A minibinder for holo-[acyl-carrier-protein] synthase

The starting design is a 73-residue minibinder that lays a strand and a helix against holo-[acyl-carrier-protein] synthase from an unclassified member of the Elusimicrobiota. All structures and outcomes described here are computed, and none has been measured.

Target sequence: MKGIGIDIVEVARIERLARGRRFLEKIFTDDEIRYCGSKKNSAQHYAVRFAAKEAVWKALSSRSPRLAHRDIGVRNSRDGSPRVYIKNRLAAGVLISLTHTKEYAAAFCVAKR

Starting design: SSDLEVVISFGGRAYKVIPLDIDDEGYSEEELRELLEKIKKAIRELAKLPGMDEEDLEKILKALEKVFEELMS

Computed backbone of the complex, before any changes:
């Protein structure tokens, strides 16, 4: 095990920040903006991805201290489990669990190797 | 590395830093279970500050347990 990152973020904080186009483009890819913006609960979808990017960044900080949030993505595999991608490449040794409530989004990341 | 840490942030304001007491060879299952319990305790402390209700806290702790179950599997 090489690192652990944990982030819990208020959905309302992300909702406010996501009203700014500059924030969205700094943190999220165009694909993520298109996907999250199409959802009824867009703020929760943004918040989950923001928490995921933060958790991954923290778990990898000793190895990749200069990753941008845009470089980090999460995609569901066929079984519905989230998988981490770094610069569009699968990070197979990086485990992640995501959840949200009405008010919060949480992400838990473990870098195995 | 002796500098490994668990960093927990909440709302971008509060965080908890839990030092990892391991070398580069990895954790035993017992050590991972002990670490999990320390993290759960830290999250409960942070949740008291922002006033998270018990249902939401349980959901968040279950998600934490899931990543550790995958790690130990």
């Amino acid at each position: 095990m090489k690192g652990i990152g944990i982030d819990i973020v208020e959905v309302a904080r992300i909702e406010r920040l996501a009203r700014g186009r500059r924030f969205l483009e700094k943190i999220f890819t165009d694909d993520e903006i298109r996907y999250c913006g199409s959802k009824k609960n867009s703020a929760q979808h943004y918040a989950v991805r923001f928490a995921a990017k933060e958790a991954v960044w923290k778990a990898l900080s000793s190895r990749s201290p200069r990753l941008a949030h845009r470089d980090i993505g999460v995609r569901n595999s066929r079984d519905g489990s989230p998988r981490v991608y770094i610069k569009n490449r699968l990070a197979a040794g990086v485990l992640i669990s995501l959840t949200h409530t009405k008010e919060y989004a949480a992400a838990f990341c473990v870098a195995k190797r | 590395s002796s500098d490994l840490e668990v960093v927990i942030s909440f709302g971008g304001r509060a965080y908890k830093v839990i030092p990892l007491d391991i070398d580069d060879e990895g954790y035993s299952e017992e050590e991972l279970r002990e670490l999990l319990e320390k993290i759960k305790k830290a999250i409960r402390e942070l949740a008291k500050l922002p006033g998270m209700d018990e249902e939401d806290l349980e959901k968040i702790l279950k998600a934490l347990e899931k990543v550790f179950e995958e790690l130990m599997s």

The binder's first strand pairs with the target strand bearing I6 and I8, while binder S9 hydrogen-bonds to target D7 and K58. The binder's second helix crosses the neighbouring sheet, with I60, A63 and L64 against target F108, and V67 and L71 against target L95 and V110. Each step makes substitutions in the incumbent, the best design so far, and is compared with it. Substituted positions always belong to the binder.

Step 1 changes V to I at position 7, K to R at position 16 and L to A at position 71. Predicted binding is essentially unchanged, and the starting design stays. On the first strand, I7 still meets target K58 but loses the backbone bond to target I6. Position 16, on the second strand, makes no lasting contact either way. Near the end of the second helix, alanine keeps target V110 but gives up L95 and K112.

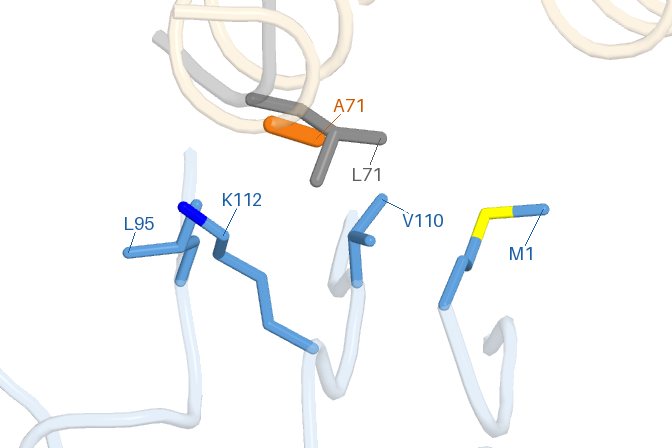
L to A at position 71 beside target M1, L95, V110 and K112, with the old side chain gray, the new one orange and target residues blue. In every panel, a dashed line is a polar contact in that particular model; the description keeps to bonds found in a majority of the models.

Step 2 tries G to Q at position 11 and F to V at position 68, and is expected to hurt. The loop glutamine keeps the backbone bond to target I8 and adds contact with target E10, while the helical valine loses a faint touch on target I4. The loop may need glycine's flexibility, or the helix the larger side chain. Neither is kept.

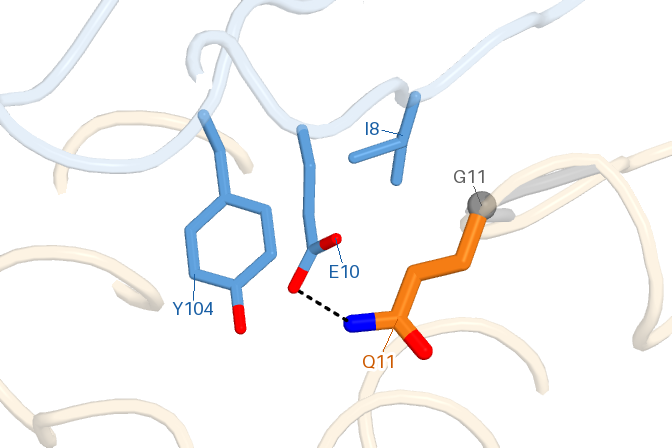
G to Q at position 11, with target I8, E10 and Y104.

Step 3 substitutes L to Q at position 64 and L to I at position 71. The pair is predicted to impair binding severely, leaving no reliable placement of the binder. L64 rests on target F108, a greasy site that probably suits a polar amide poorly. Isoleucine, which is less at home in helices than leucine, may add to the cost.

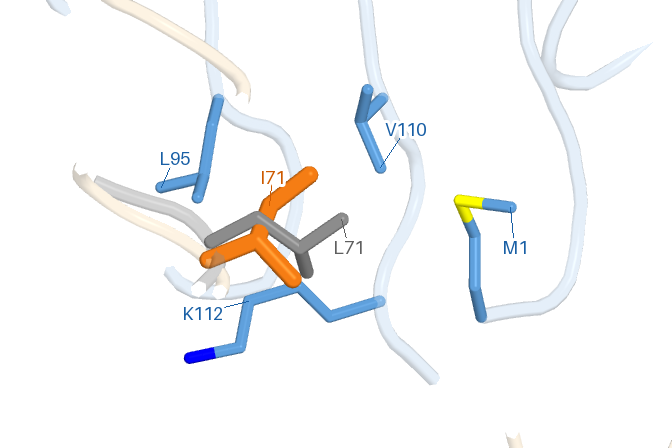
L to I at position 71, with target M1, L95, V110 and K112.

Step 4 combines V to F at position 7, F to S at position 10 and A to Y at position 63. Predicted binding is greatly reduced, and the complex becomes uncertain. Serine removes the ring that covers target I8 and Y104. The new aromatics need room where V7 meets target K58 and where A63 lies close against target T99 and F108, so crowding is also plausible.

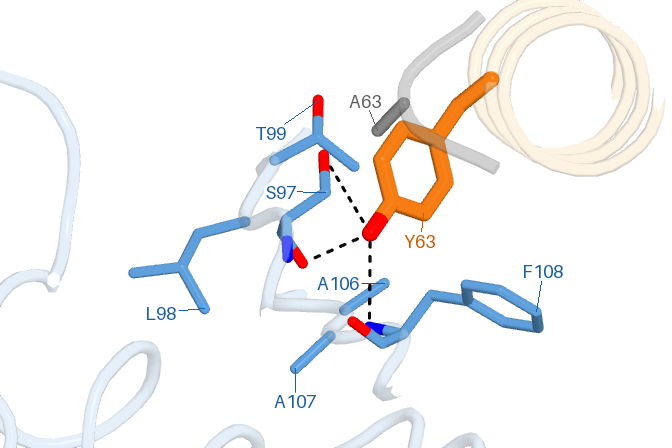
A to Y at position 63, with target S97, L98, T99, A106, A107 and F108.

Step 5 makes L to P at position 20 and D to E at position 56, which is expected to hurt badly. No dependable arrangement emerges. In the incumbent, loop residue L20 only grazes target M1, and D56 on the second helix lies against target T101. These modest contacts do not explain the loss, though proline could distort the loop.

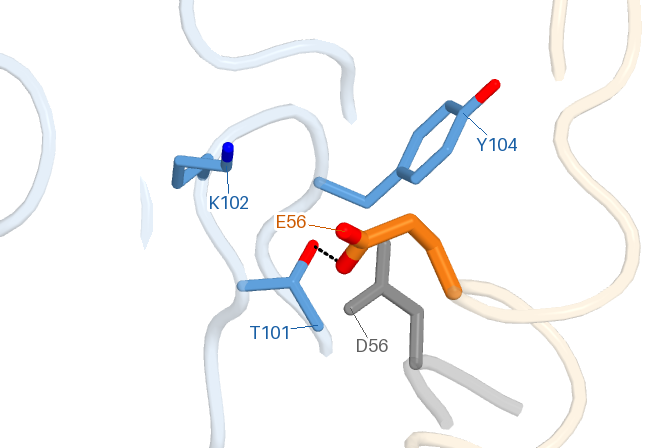
D to E at position 56, with target T101, K102 and Y104.

Step 6 changes M to I at position 52 and D to S at position 53. This is predicted to improve binding, and the variant becomes the incumbent. Both lie in the loop between the helices, where I52 keeps the contact with target Y104 and S53 stays clear of the target. Binder D56 gains a hydrogen bond to target T101 and binder K59 settles against it, although contacts from binder I43 to target F108 and binder V67 to target I96 lapse. The new loop may seat the start of the second helix better.

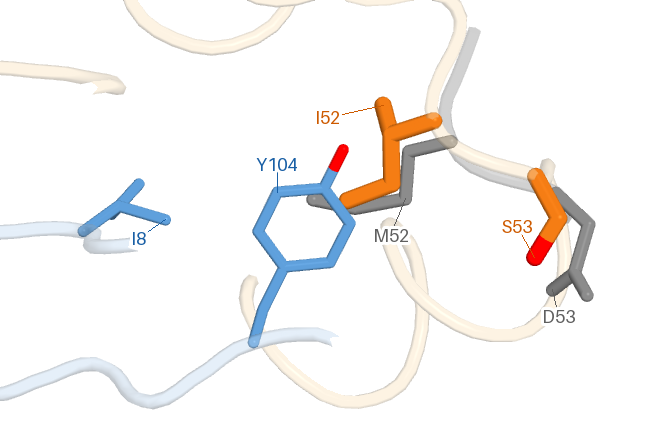
M to I at position 52 and D to S at position 53, with target I8 and Y104.

Step 7 pairs E to K at position 5 with L to A at position 71. Predicted binding is reduced, so the incumbent stands. Strand position 5 skims target I4 before and after. Alanine barely reaches target L95, V110 and K112, and the newly gained contacts with target T101 disappear. Since A71 was tolerated in step 1, its effect may depend on its companions.

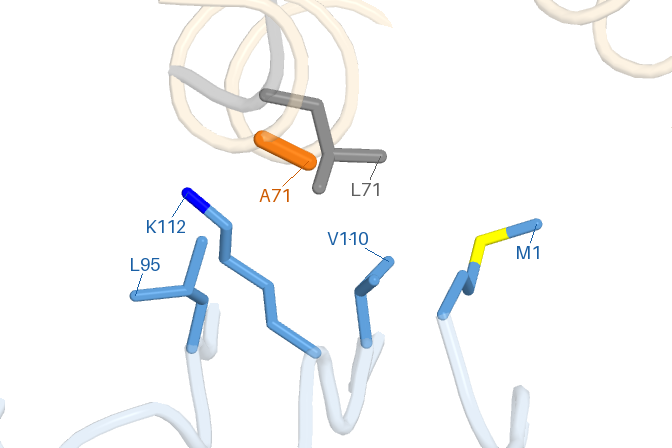
L to A at position 71, with target M1, L95, V110 and K112.

Step 8, L to V at position 20 with K to L at position 66, is predicted to impair binding. The shorter loop residue loses light contact with target M1 and I4, and the helical leucine loses lysine's brush with target S97. Such marginal contacts offer only a weak explanation.

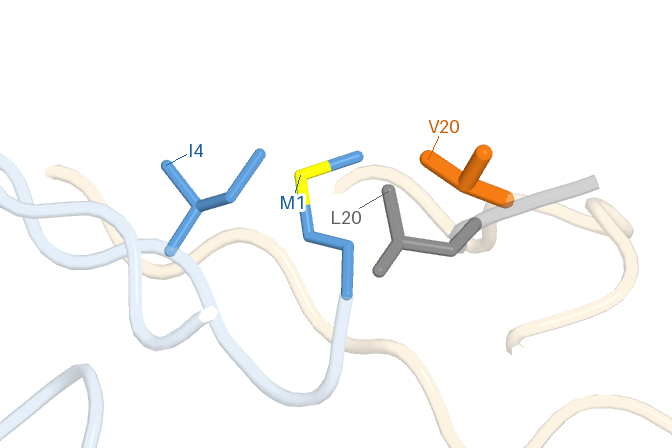
L to V at position 20, with target M1 and I4.

Step 9 introduces S to W at position 9 and A to L at position 63. It is expected to hurt greatly, and the binder cannot be placed with confidence. Tryptophan lacks the hydroxyl that bonds to target D7 and K58. Leucine adds bulk where the helix comes close enough for a backbone hydrogen bond to target S97, and may push it away.

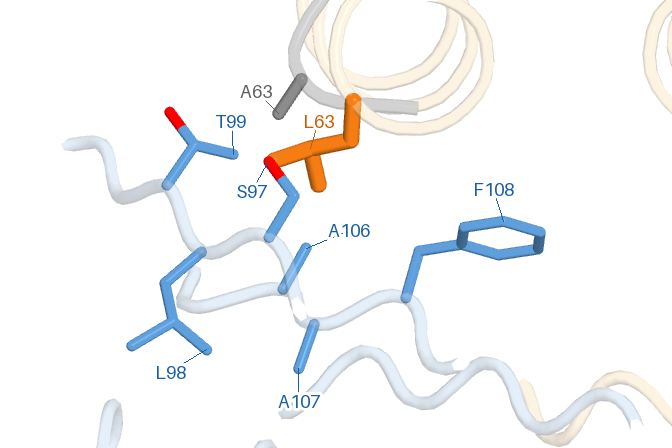
A to L at position 63, with target S97, L98, T99, A106, A107 and F108.

Step 10 takes L to V at position 20 with I to E at position 43. Predicted binding is sharply reduced, with no trustworthy model of the complex. I43, on the first helix, contacts target I8. The valine left the binder docked in step 8, so suspicion falls on the charge introduced into this nonpolar setting.

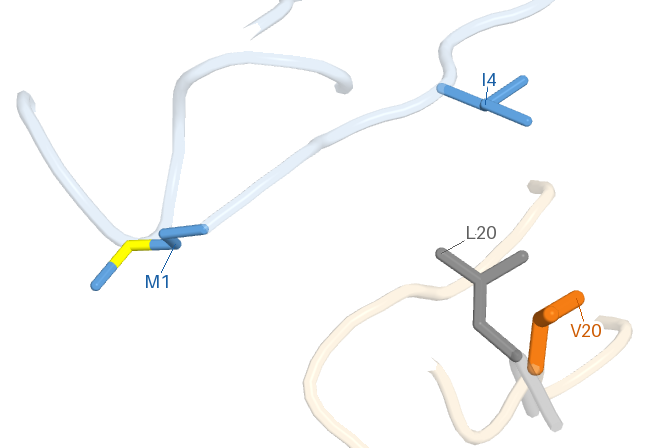
L to V at position 20, with target M1 and I4.

Step 11 makes S to I at position 9, I to H at position 60 and L to V at position 71. Together they are predicted to impair binding heavily, and the docking is unresolved. Position 9 loses its hydroxyl, a polar ring replaces the helical isoleucine that fits against target I8, A106 and F108, and position 71 shortens. Any of these could contribute.

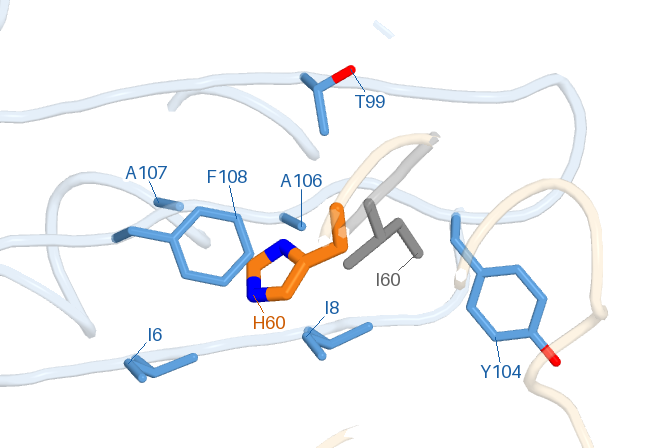
I to H at position 60, laid onto the earlier design's pose, with target I6, I8, T99, Y104, A106, A107 and F108.

Step 12 alters the first helix with I to V at position 39 and P to W at position 50, and is expected to hurt. Valine keeps a slight contact with target I6 but no longer reaches I4. Tryptophan, for all its size, only skirts target Y104, as proline does. The contacts leave the cause unclear.

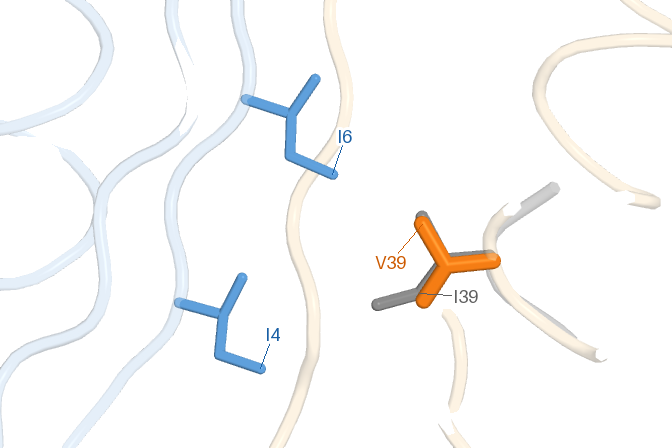
I to V at position 39, with target I4 and I6.

Step 13 brings S to R at position 9, P to E at position 50 and D to E at position 56. Predicted binding is reduced. Arginine forms a salt bridge with target E54 but sits near the positive K58, and backbone bonds from the binder strand to target I4 and I6 are lost. Binder E50 bonds to target Y104 but approaches the like-charged E10, while binder E56 behaves much as aspartate does. The new polar contacts apparently cannot repay the repulsion and weaker strand pairing.

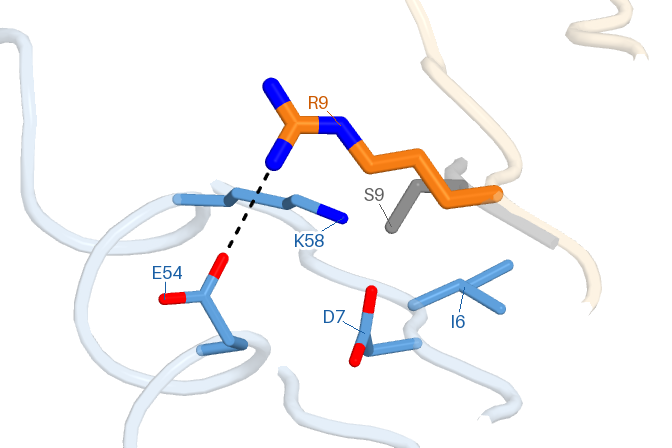
S to R at position 9, with target I6, D7, E54 and K58.

Step 14 tries L to R at position 64 and L to M at position 71, and is predicted to impair binding drastically. The binder finds no convincing position. Methionine could plausibly still cover target L95 and V110, so the likelier culprit is a charge where leucine meets target F108.

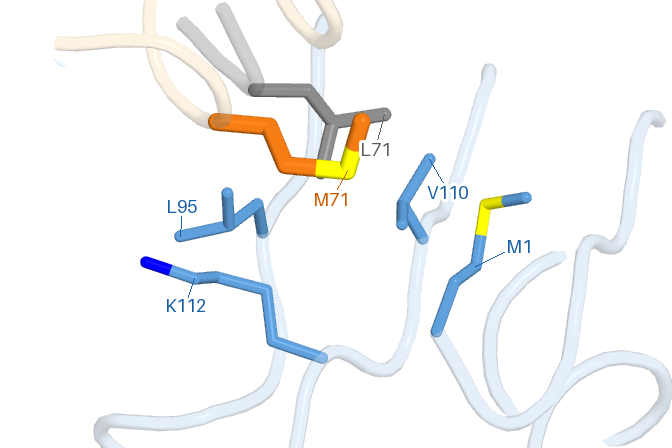
L to M at position 71, with target M1, L95, V110 and K112.

Step 15 substitutes V to I at position 7 and E to K at position 55. It is expected to help, and both are carried forward. I7 retains the backbone bonds to target I4 and I6 and the contact with target K58. Position 55, on the second helix, has no stable contact before or after. With the contacts unaltered, the source of the gain is unknown.

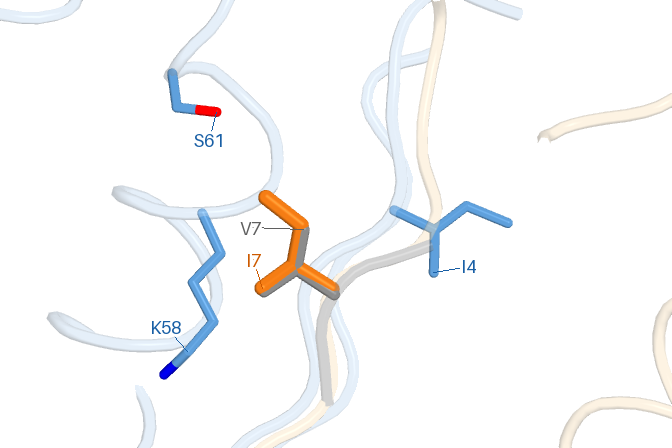
V to I at position 7, with target I4, K58 and S61.

Step 16 changes I to M at position 8 and L to H at position 64. Predicted binding is much reduced, and no credible complex forms. Methionine replaces a branched, strand-favoring residue that rests on target I6. Histidine, like glutamine and arginine before it, brings polarity to target F108, a shared feature that suggests position 64 needs to be hydrophobic.

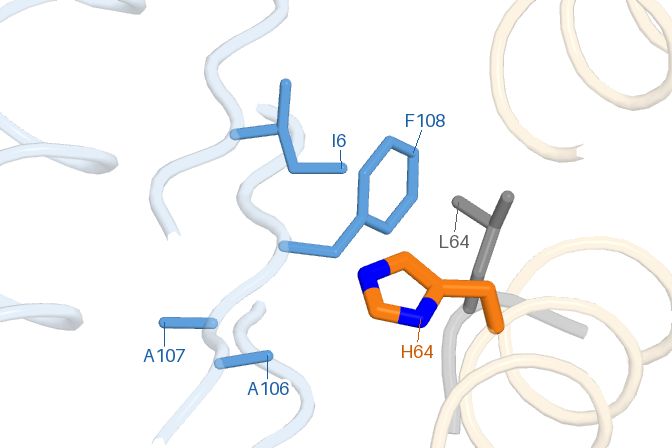
L to H at position 64, with target I6, A106, A107 and F108.

Step 17 makes V to L at position 6 and L to M at position 20, which is predicted to impair binding. L6 reaches target I6 as well as I4, and M20 shifts from target M1 to I4. However, binder I7 loses its backbone bonds to target I4 and I6, and binder L4 leaves target K2. The added side-chain contact seems to come at the expense of strand pairing.

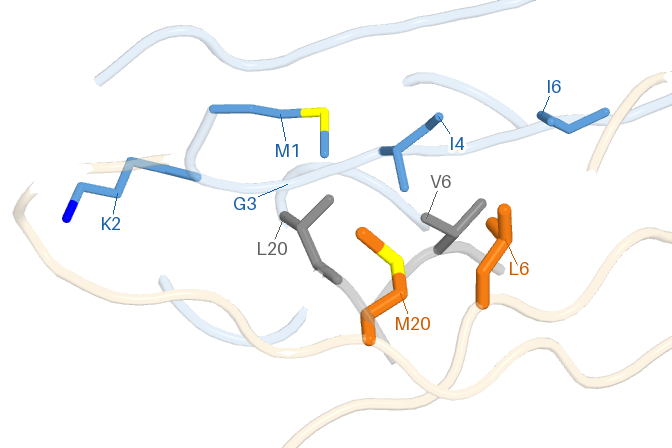
V to L at position 6 and L to M at position 20, with target M1, K2, G3, I4 and I6.

Step 18 combines L to Y at position 4, S to D at position 9 and V to L at position 67. Predicted binding is improved, and all three enter the incumbent. The loop tyrosine adds a hydrogen bond to target K2. Aspartate preserves the strand pairing and forms a salt bridge with target K58, though it lies near the acidic D7 and E54. L67 keeps target L95, I96 and V110 and extends to S97, F108 and C109. Fuller coverage of the sheet is an appealing explanation, but the credit cannot be divided.

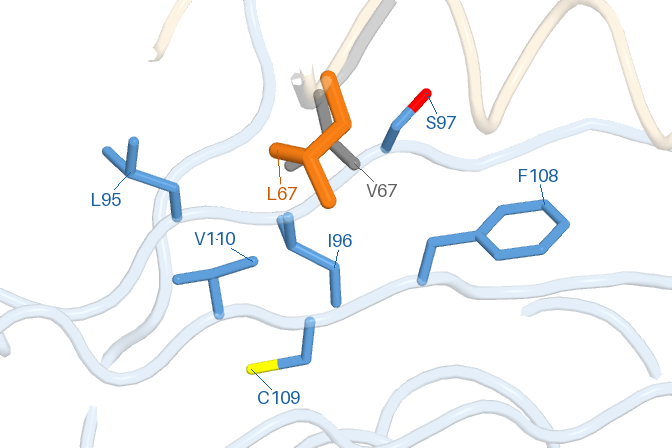
V to L at position 67, with target L95, I96, S97, F108, C109 and V110.

Step 19 makes D to S at position 9 and P to K at position 50. It is expected to help, and both are kept. Serine gives up the salt bridge but escapes the nearby negative charges, bonding to target D7 and the backbone of target I6. Binder F10 now meets target E10, and the backbone of binder G11 bonds to target D7 and R13. K50 merely grazes target Y104, like the proline. A neutral residue probably suits the mixed charges around position 9, although the lysine may contribute.

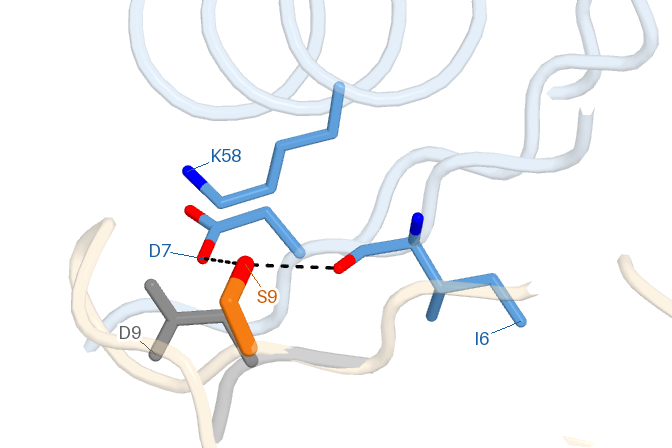
D to S at position 9, with target I6, D7 and K58.

This last incumbent is the best design overall, with a confidently modelled interface and predicted binding far better than at the start. It differs from the starting design by Y4, I7, K50, I52, S53, K55 and L67.

Final design: SSDYEVIISFGGRAYKVIPLDIDDEGYSEEELRELLEKIKKAIRELAKLKGISEKDLEKILKALEKLFEELMS

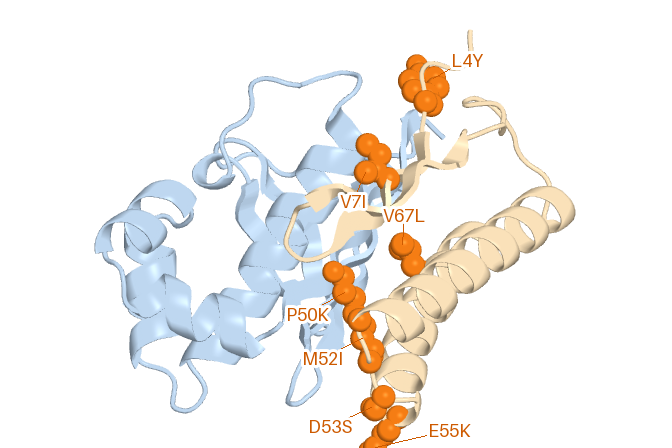
The whole final complex, with the target pale blue, the binder pale orange and side chains that differ from the start as orange spheres.

The predictions favor a binder whose first strand pairs closely with target I4, I6 and I8. Branched hydrophobic residues suit binder positions 6 to 8, followed by a small polar residue at 9 beside target D7 and K58, phenylalanine at 10 over target I8 and Y104, and glycine at 11. On the second helix they favor I60 and L64 against target F108, a small alanine at 63, and leucine at 67 across the target patch from L95 to V110. Leucine also suits position 71, though it appears less essential. At the rim, the preferred design sets Y4 against target K2, I52 against target Y104, and D56 and K59 against target T101.

Because the substitutions come in groups, these preferences are inferences. The predictions argue against polar or charged side chains at binder positions 43, 60 and 64, against bulk at 9 and 63, and against any new contact that costs the strand its backbone hydrogen bonds.